Mutating a minibinder against a RelE/StbE toxin

The target was the RelE/StbE replicon stabilization toxin from Methanosarcinales.

Target sequence: MFEILFEKAALKFLSKLDTRNKQRILEAIEKLSEDPIPHDAKKIYGTREKLFRIRIGDFRVLYRIEYEEIIIIIVNIDSRKRVYREI

Starting binder: SREERERAFLRRFAANVREQNKRPGVRSIATPLSPKQSPSFKAQIVDTAIALVKQHEAERAAAQ

The predicted pose of the binder on its target:
Amino acid sequence: MFEILFEKAALKFLSKLDTRNKQRILEAIEKLSEDPIPHDAKKIYGTREKLFRIRIGDFRVLYRIEYEEIIIIIVNIDSRKRVYREI
Amino acid sequence: SREERERAFLRRFAANVREQNKRPGVRSIATPLSPKQSPSFKAQIVDTAIALVKQHEAERAAAQ
Repeated sequence: MFEILFEKAALKFLSKLDTRNKQRILEAIEKLSEDPIPHDAKKIYGTREKLFRIRIGDFRVLYRIEYEEIIIIIVNIDSRKRVYREI
Repeated sequence: SREERERAFLRRFAANVREQNKRPGVRSIATPLSPKQSPSFKAQIVDTAIALVKQHEAERAAAQ
């Protein structure tokens, strides 16, 4: 239903992941297209944009919803343990 | 066959991403994921987008 768009920062993070974690994250993001605000999503306060965050294991996905265009924009993906940052 | 349709899809998608990269101010890549696609095919779509974004950034850096 909603189309999924990725900002380049999110794509760069995904490029650093192993295949299994990449697929896990993509499956969870895809579910947003049918349910943009699942019950475990958290709204991020204090920003001009209405941002949401979901958690997938050790990863966090930051996104926003453009209802008029029926799109979800994946703004950033990071890790609580910073496993993507090696060297 | 499914493999032929998937290859054709990836070729069209890659062409679309290349055109999007040419437009100034574009930060987002439309990535047409759906539950009907296999996990491996969804990963191919995203990997294609990643490769094209990295290639474009390298080309711009070299041209600066």

All structures and binding effects described here were computed, and none was measured.

1. A43V, in the binder's second helix, was predicted to bind far better than the starting design. Alanine had only grazed target Q23 and L26, whereas valine packed against target K22 and Q23. Binder P39 and K42 also gained packing, although K42 lost its salt bridge to target E30. A modestly larger side chain probably filled a gap between the helices. This mutant became the current lead.

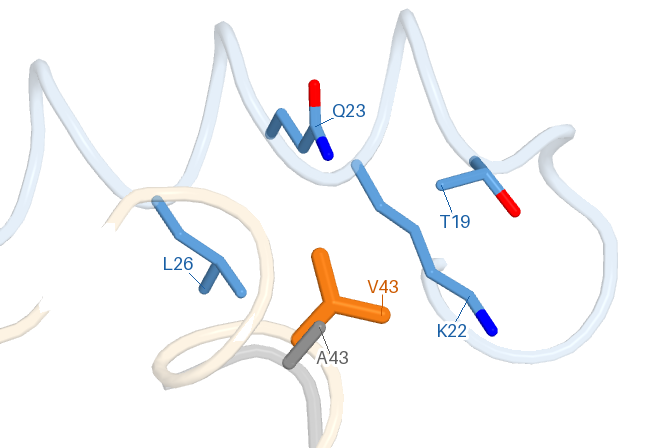
A43V near target T19, K22, Q23 and L26, with the old side chain gray, the new one orange and target residues blue. Here and below, any dashes link polar atoms that lie close in one sampled model; a bond that most other predictions lack is treated as absent in the text.

2. P35A, in the loop before the second helix, was expected to enhance affinity over the lead and was carried forward. Proline had rested against target E30, while alanine hydrogen-bonded to it through the backbone. Proline has no backbone NH, so restoring that donor may explain the gain.

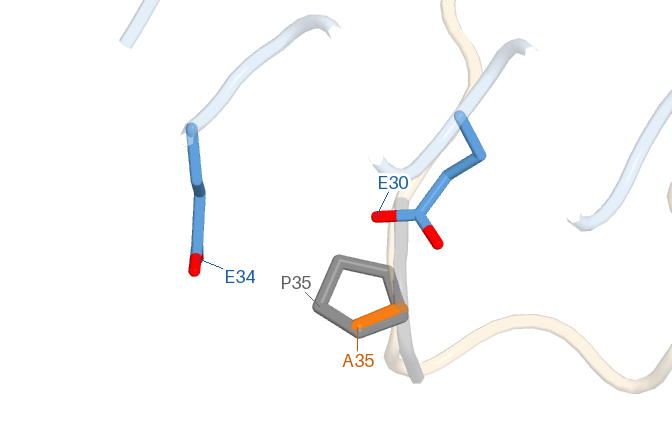
P35A beside target E30 and E34.

3. R27K, in the loop before the binder's strand, left predicted binding about the same and was not kept. Lysine lost arginine's salt bridge to target E7 but preserved the backbone hydrogen bond with target K8, suggesting that this salt bridge contributed little.

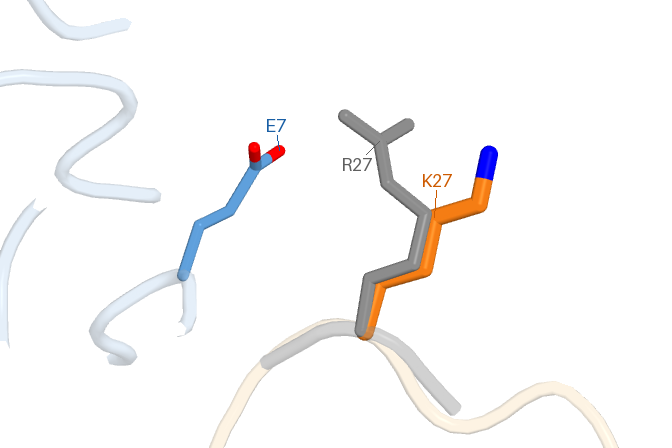
R27K beside target E7.

4. K54R, in the second helix, made no appreciable difference to expected affinity, so the lead stood. Lysine had scarcely reached target S15, and arginine hydrogen-bonded to it. Such a bond competes with water, which may have limited its value.

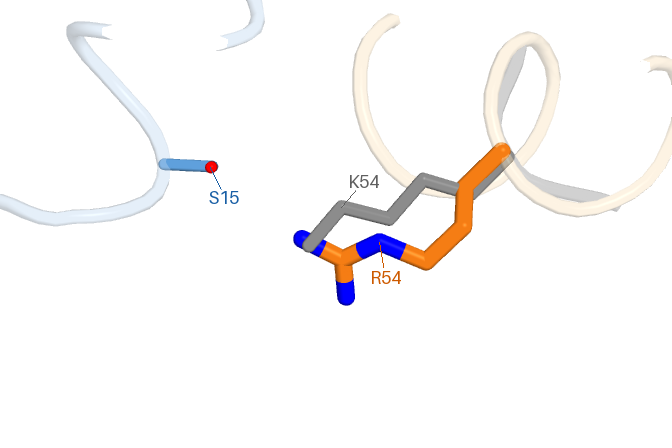
K54R next to target S15.

5. The R60E mutant was predicted to bind much like the lead and was set aside. Neither residue, late in the second helix, made lasting contact with the target, which probably explains why reversing the charge was tolerated.

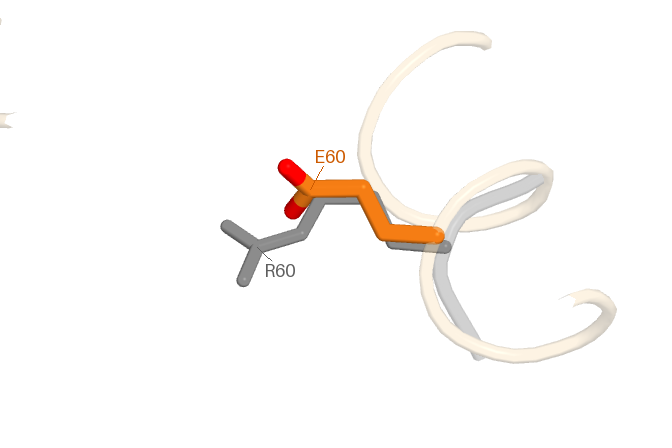
R60E, with no target residue near enough to draw.

6. With D47N, in the second helix, expected affinity was essentially unchanged, and aspartate stayed. Its salt bridge to target K22 became a hydrogen bond in the mutant. A neutral polar group of similar size apparently suited that lysine about as well.

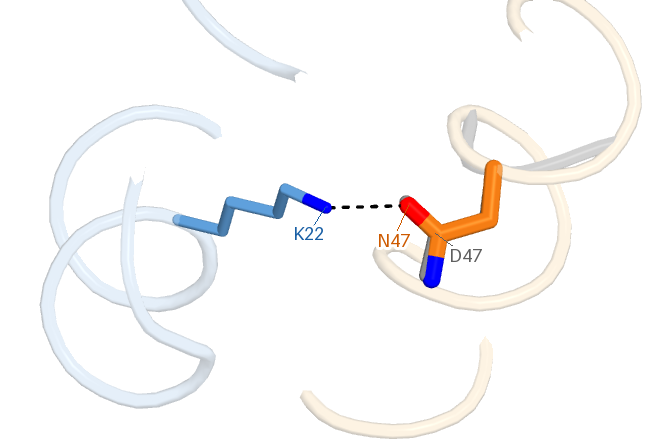
D47N with target K22.

7. A30V, in the binder's strand, was predicted to bind far worse and was dropped. Alanine had packed against target L5, and valine touched both L5 and target E3. Valine usually suits strands, and the contacts alone did not explain the loss, though the extra bulk may have crowded the pairing with the target's strand.

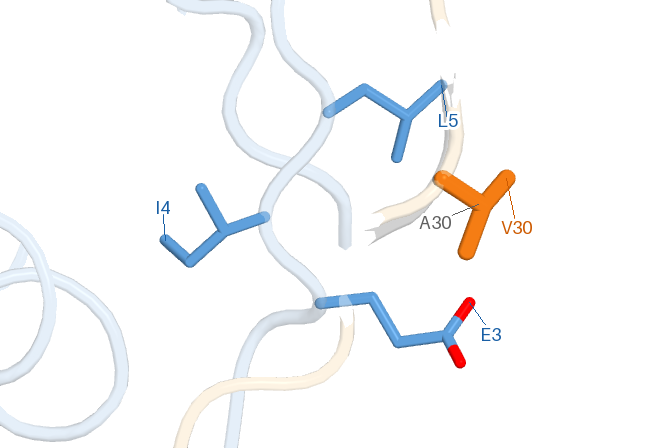
A30V alongside target E3, I4 and L5.

8. I29R, also in the binder's strand, was expected to reduce affinity sharply and was discarded. Isoleucine had hydrogen-bonded backbone to backbone with target F6 and laid its side chain against target L11. The mutant could not be placed reliably on the target, so its contacts were uncertain. A charged group was presumably costly at this hydrophobic spot.

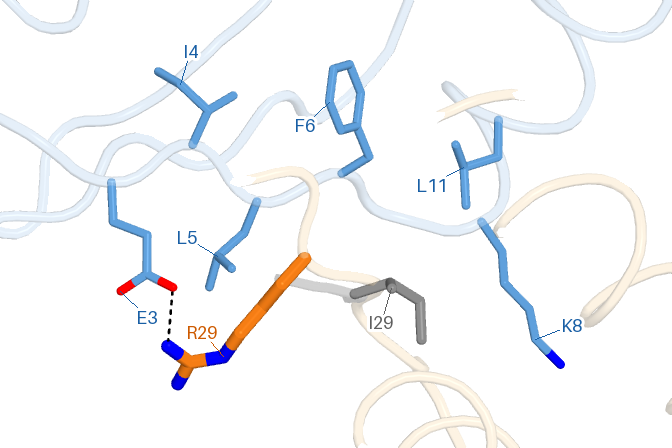
Binder I29R with target E3, I4, L5, F6, K8 and L11.

9. For D47W, in the second helix, predicted binding was far worse, and the lead was retained. The salt bridge with target K22 gave way to packing against target S15. Since asparagine had been tolerated, the likely cause was the bulky ring or the loss of a polar partner for K22, more than the missing charge.

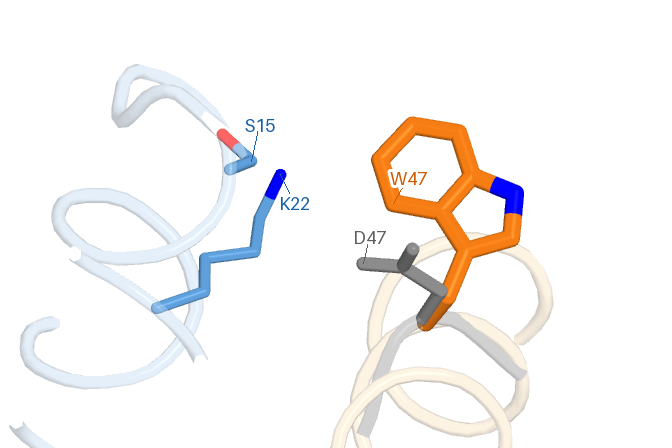
D47W near target S15 and K22.

10. K42R, early in the second helix, had little effect on expected affinity and was not adopted. Lysine had packed against target L26, E27 and E30, with a salt bridge to E27. Arginine kept only the L26 contact, and binder P39 also left E27. Those particular contacts seemed dispensable with another long, positive side chain in place.

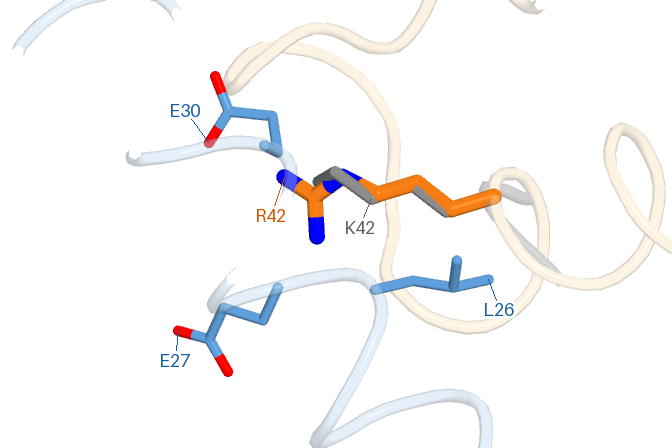
K42R with target L26, E27 and E30.

11. N21L, in the binder's first helix, was predicted to bind better, and it joined A43V and P35A in the current lead. Asparagine had only brushed target K8, and leucine made no persistent target contact, so the interface did not explain the gain. Leucine favors helices more than asparagine does and may have steadied the binder's own fold.

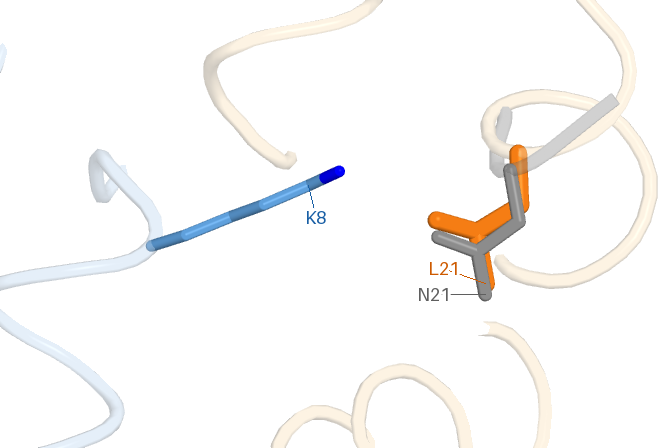
N21L near target K8.

12. K42A, in the second helix, was expected to reduce affinity greatly relative to the new lead and was rejected. Alanine still touched target L26 but lost the packing against target E27 and E30 and the salt bridge to E27. Binder A35 also lost its backbone hydrogen bond to E30. Given the arginine result, length or positive charge probably mattered here.

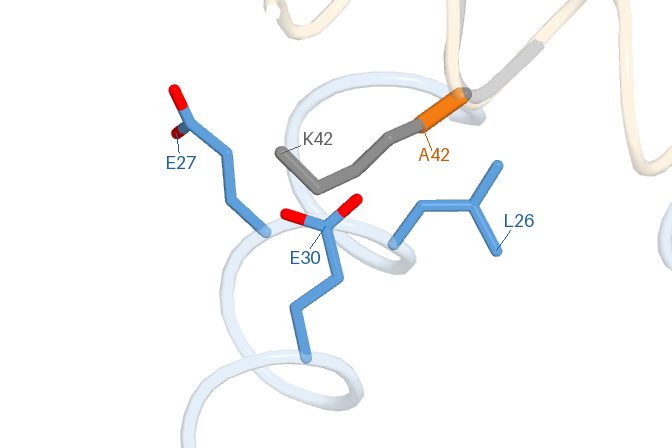
K42A beside target L26, E27 and E30.

13. L33E, in the loop after the strand, was predicted to bind far worse and went no further. Leucine had lain against target F6 and E30, while glutamate held no stable contact. Binder T31 gained a hydrogen bond to the backbone of target I4, but binder K42 lost its contacts with target L26 and E27. A carboxylate was probably a poor match for a site between an aromatic ring and another acid.

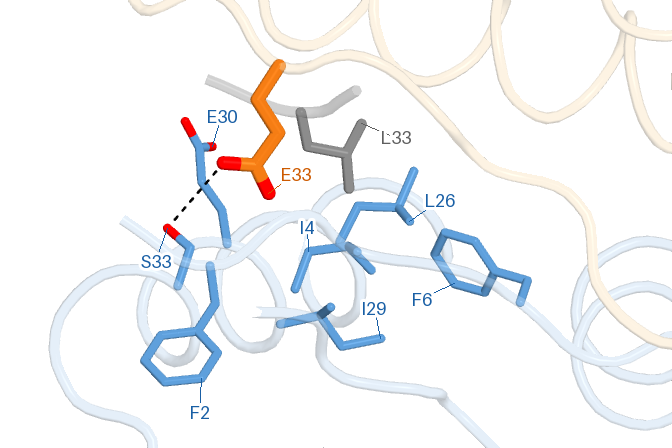
L33E amid target F2, I4, F6, L26, I29, E30 and S33.

14. T31I, just past the strand, left expected affinity about level, and threonine remained. Both residues made a backbone hydrogen bond with target I4 and packed against target F6, although binder V46 lost its F6 contact in the mutant. Either beta-branched side chain seemed adequate.

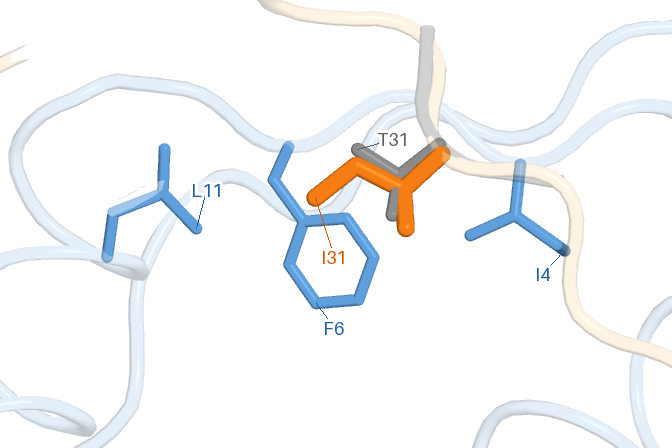
T31I with target I4, F6 and L11.

15. The K42E mutant was predicted to bind worse and did not replace the lead. Lysine's packing and salt bridge along the target helix disappeared, leaving a negative charge close to target E30. Repulsion was a plausible cause. The penalty was smaller than with alanine, hinting that side-chain length counted as well as charge.

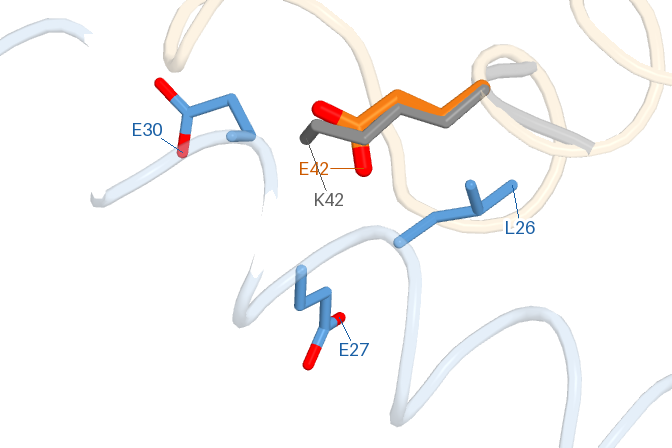
K42E near target L26, E27 and E30.

16. I50Y, in the second helix, was expected to leave affinity roughly unchanged and was not retained. Isoleucine had packed against target L11, L14 and S15, and tyrosine exchanged L14 for target K12. Binder V46 picked up L14 and binder A49 reached L11, so the neighbors may have compensated.

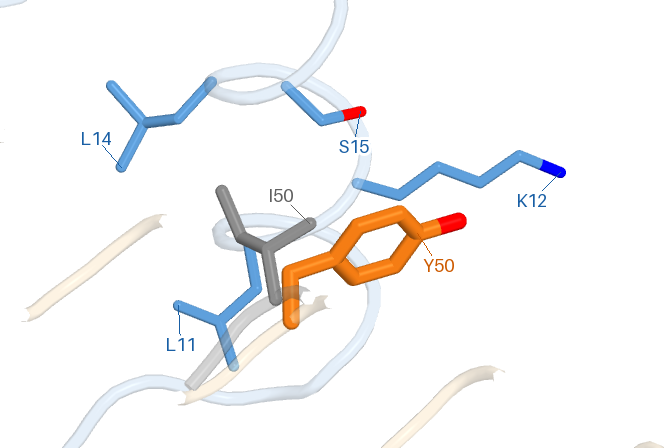
I50Y among target L11, K12, L14 and S15.

17. With I29D in the binder's strand, predicted binding was far worse, and isoleucine stayed. In place of the pairing with target F6 and the packing against target L11, there was no dependable binding arrangement. Both charges had now fared badly here, pointing to a need for a hydrophobic side chain.

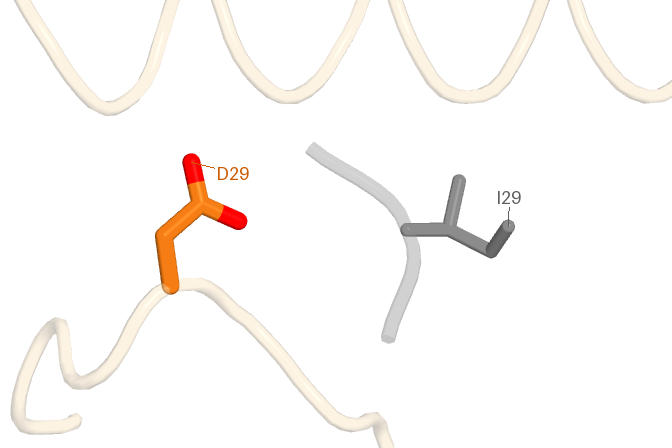
Binder I29D, with the old binder overlaid on the new pose and no target residue close enough to draw.

18. A35Y, in the loop before the second helix, was predicted to bind about as well as the lead, which kept alanine. Both residues made the backbone hydrogen bond to target E30. This supported the idea that removing proline had mattered more than the choice of replacement.

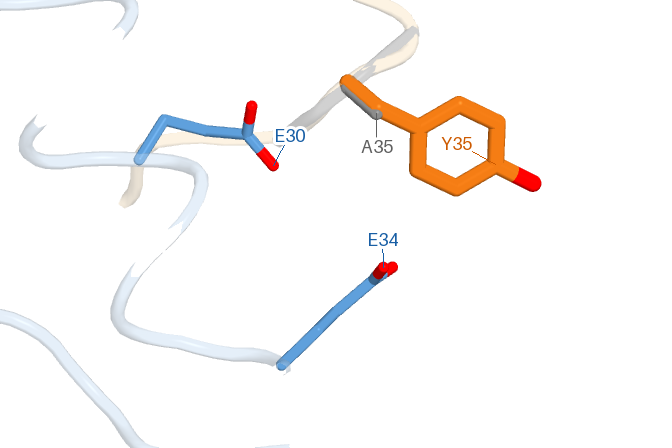
A35Y next to target E30 and E34.

19. V43W, in the second helix, was expected to reduce affinity steeply and was not kept. Valine had packed against target K22 and Q23, whereas tryptophan met target Q23 and L26. Binder T31 gained a hydrogen bond and binder K42 a salt bridge, but binder L33 lost target F6 and E30, and binder A35 lost its bond to E30. The large ring probably overfilled the space that valine fitted, displacing the loop.

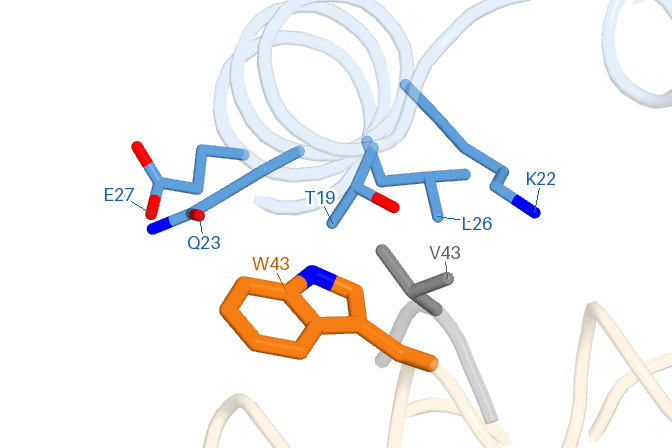
V43W near target T19, K22, Q23, L26 and E27.

The best design overall carried N21L, P35A and A43V. It was predicted to bind far better than the start, with a confidently modelled interface.

Final binder: SREERERAFLRRFAANVREQLKRPGVRSIATPLSAKQSPSFKVQIVDTAIALVKQHEAERAAAQ

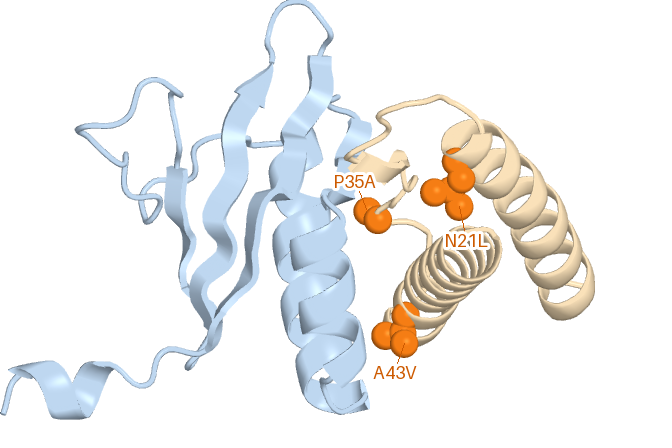
The final complex, with the target pale blue, the binder pale orange and the side chains that differ from the start as orange spheres.

The predictions favored a binder that paired its backbone with target I4, F6 and K8, through binder positions 31, 29 and 27. Along this stretch of the binder they favored hydrophobic I29 against target L11, small A30 against target L5, and hydrophobic L33 against target F6. At binder position 35, a backbone able to hydrogen-bond to target E30 seemed to be enough.

In the binder's second helix, they favored a long, positive residue at 42 near target E27 and E30, a medium-sized hydrophobic one at 43, and a compact polar partner for target K22 at 47. Binder V46 and I50 covered the target's leucines, with tyrosine also tolerated at 50. Leucine was preferred at binder position 21 despite making no lasting target contact.

The choices to avoid in the binder, according to these predictions, were charge at 29, an acid at 33 or 42, alanine at 42 or 43, proline at 35, valine at 30, and tryptophan at 43 or 47.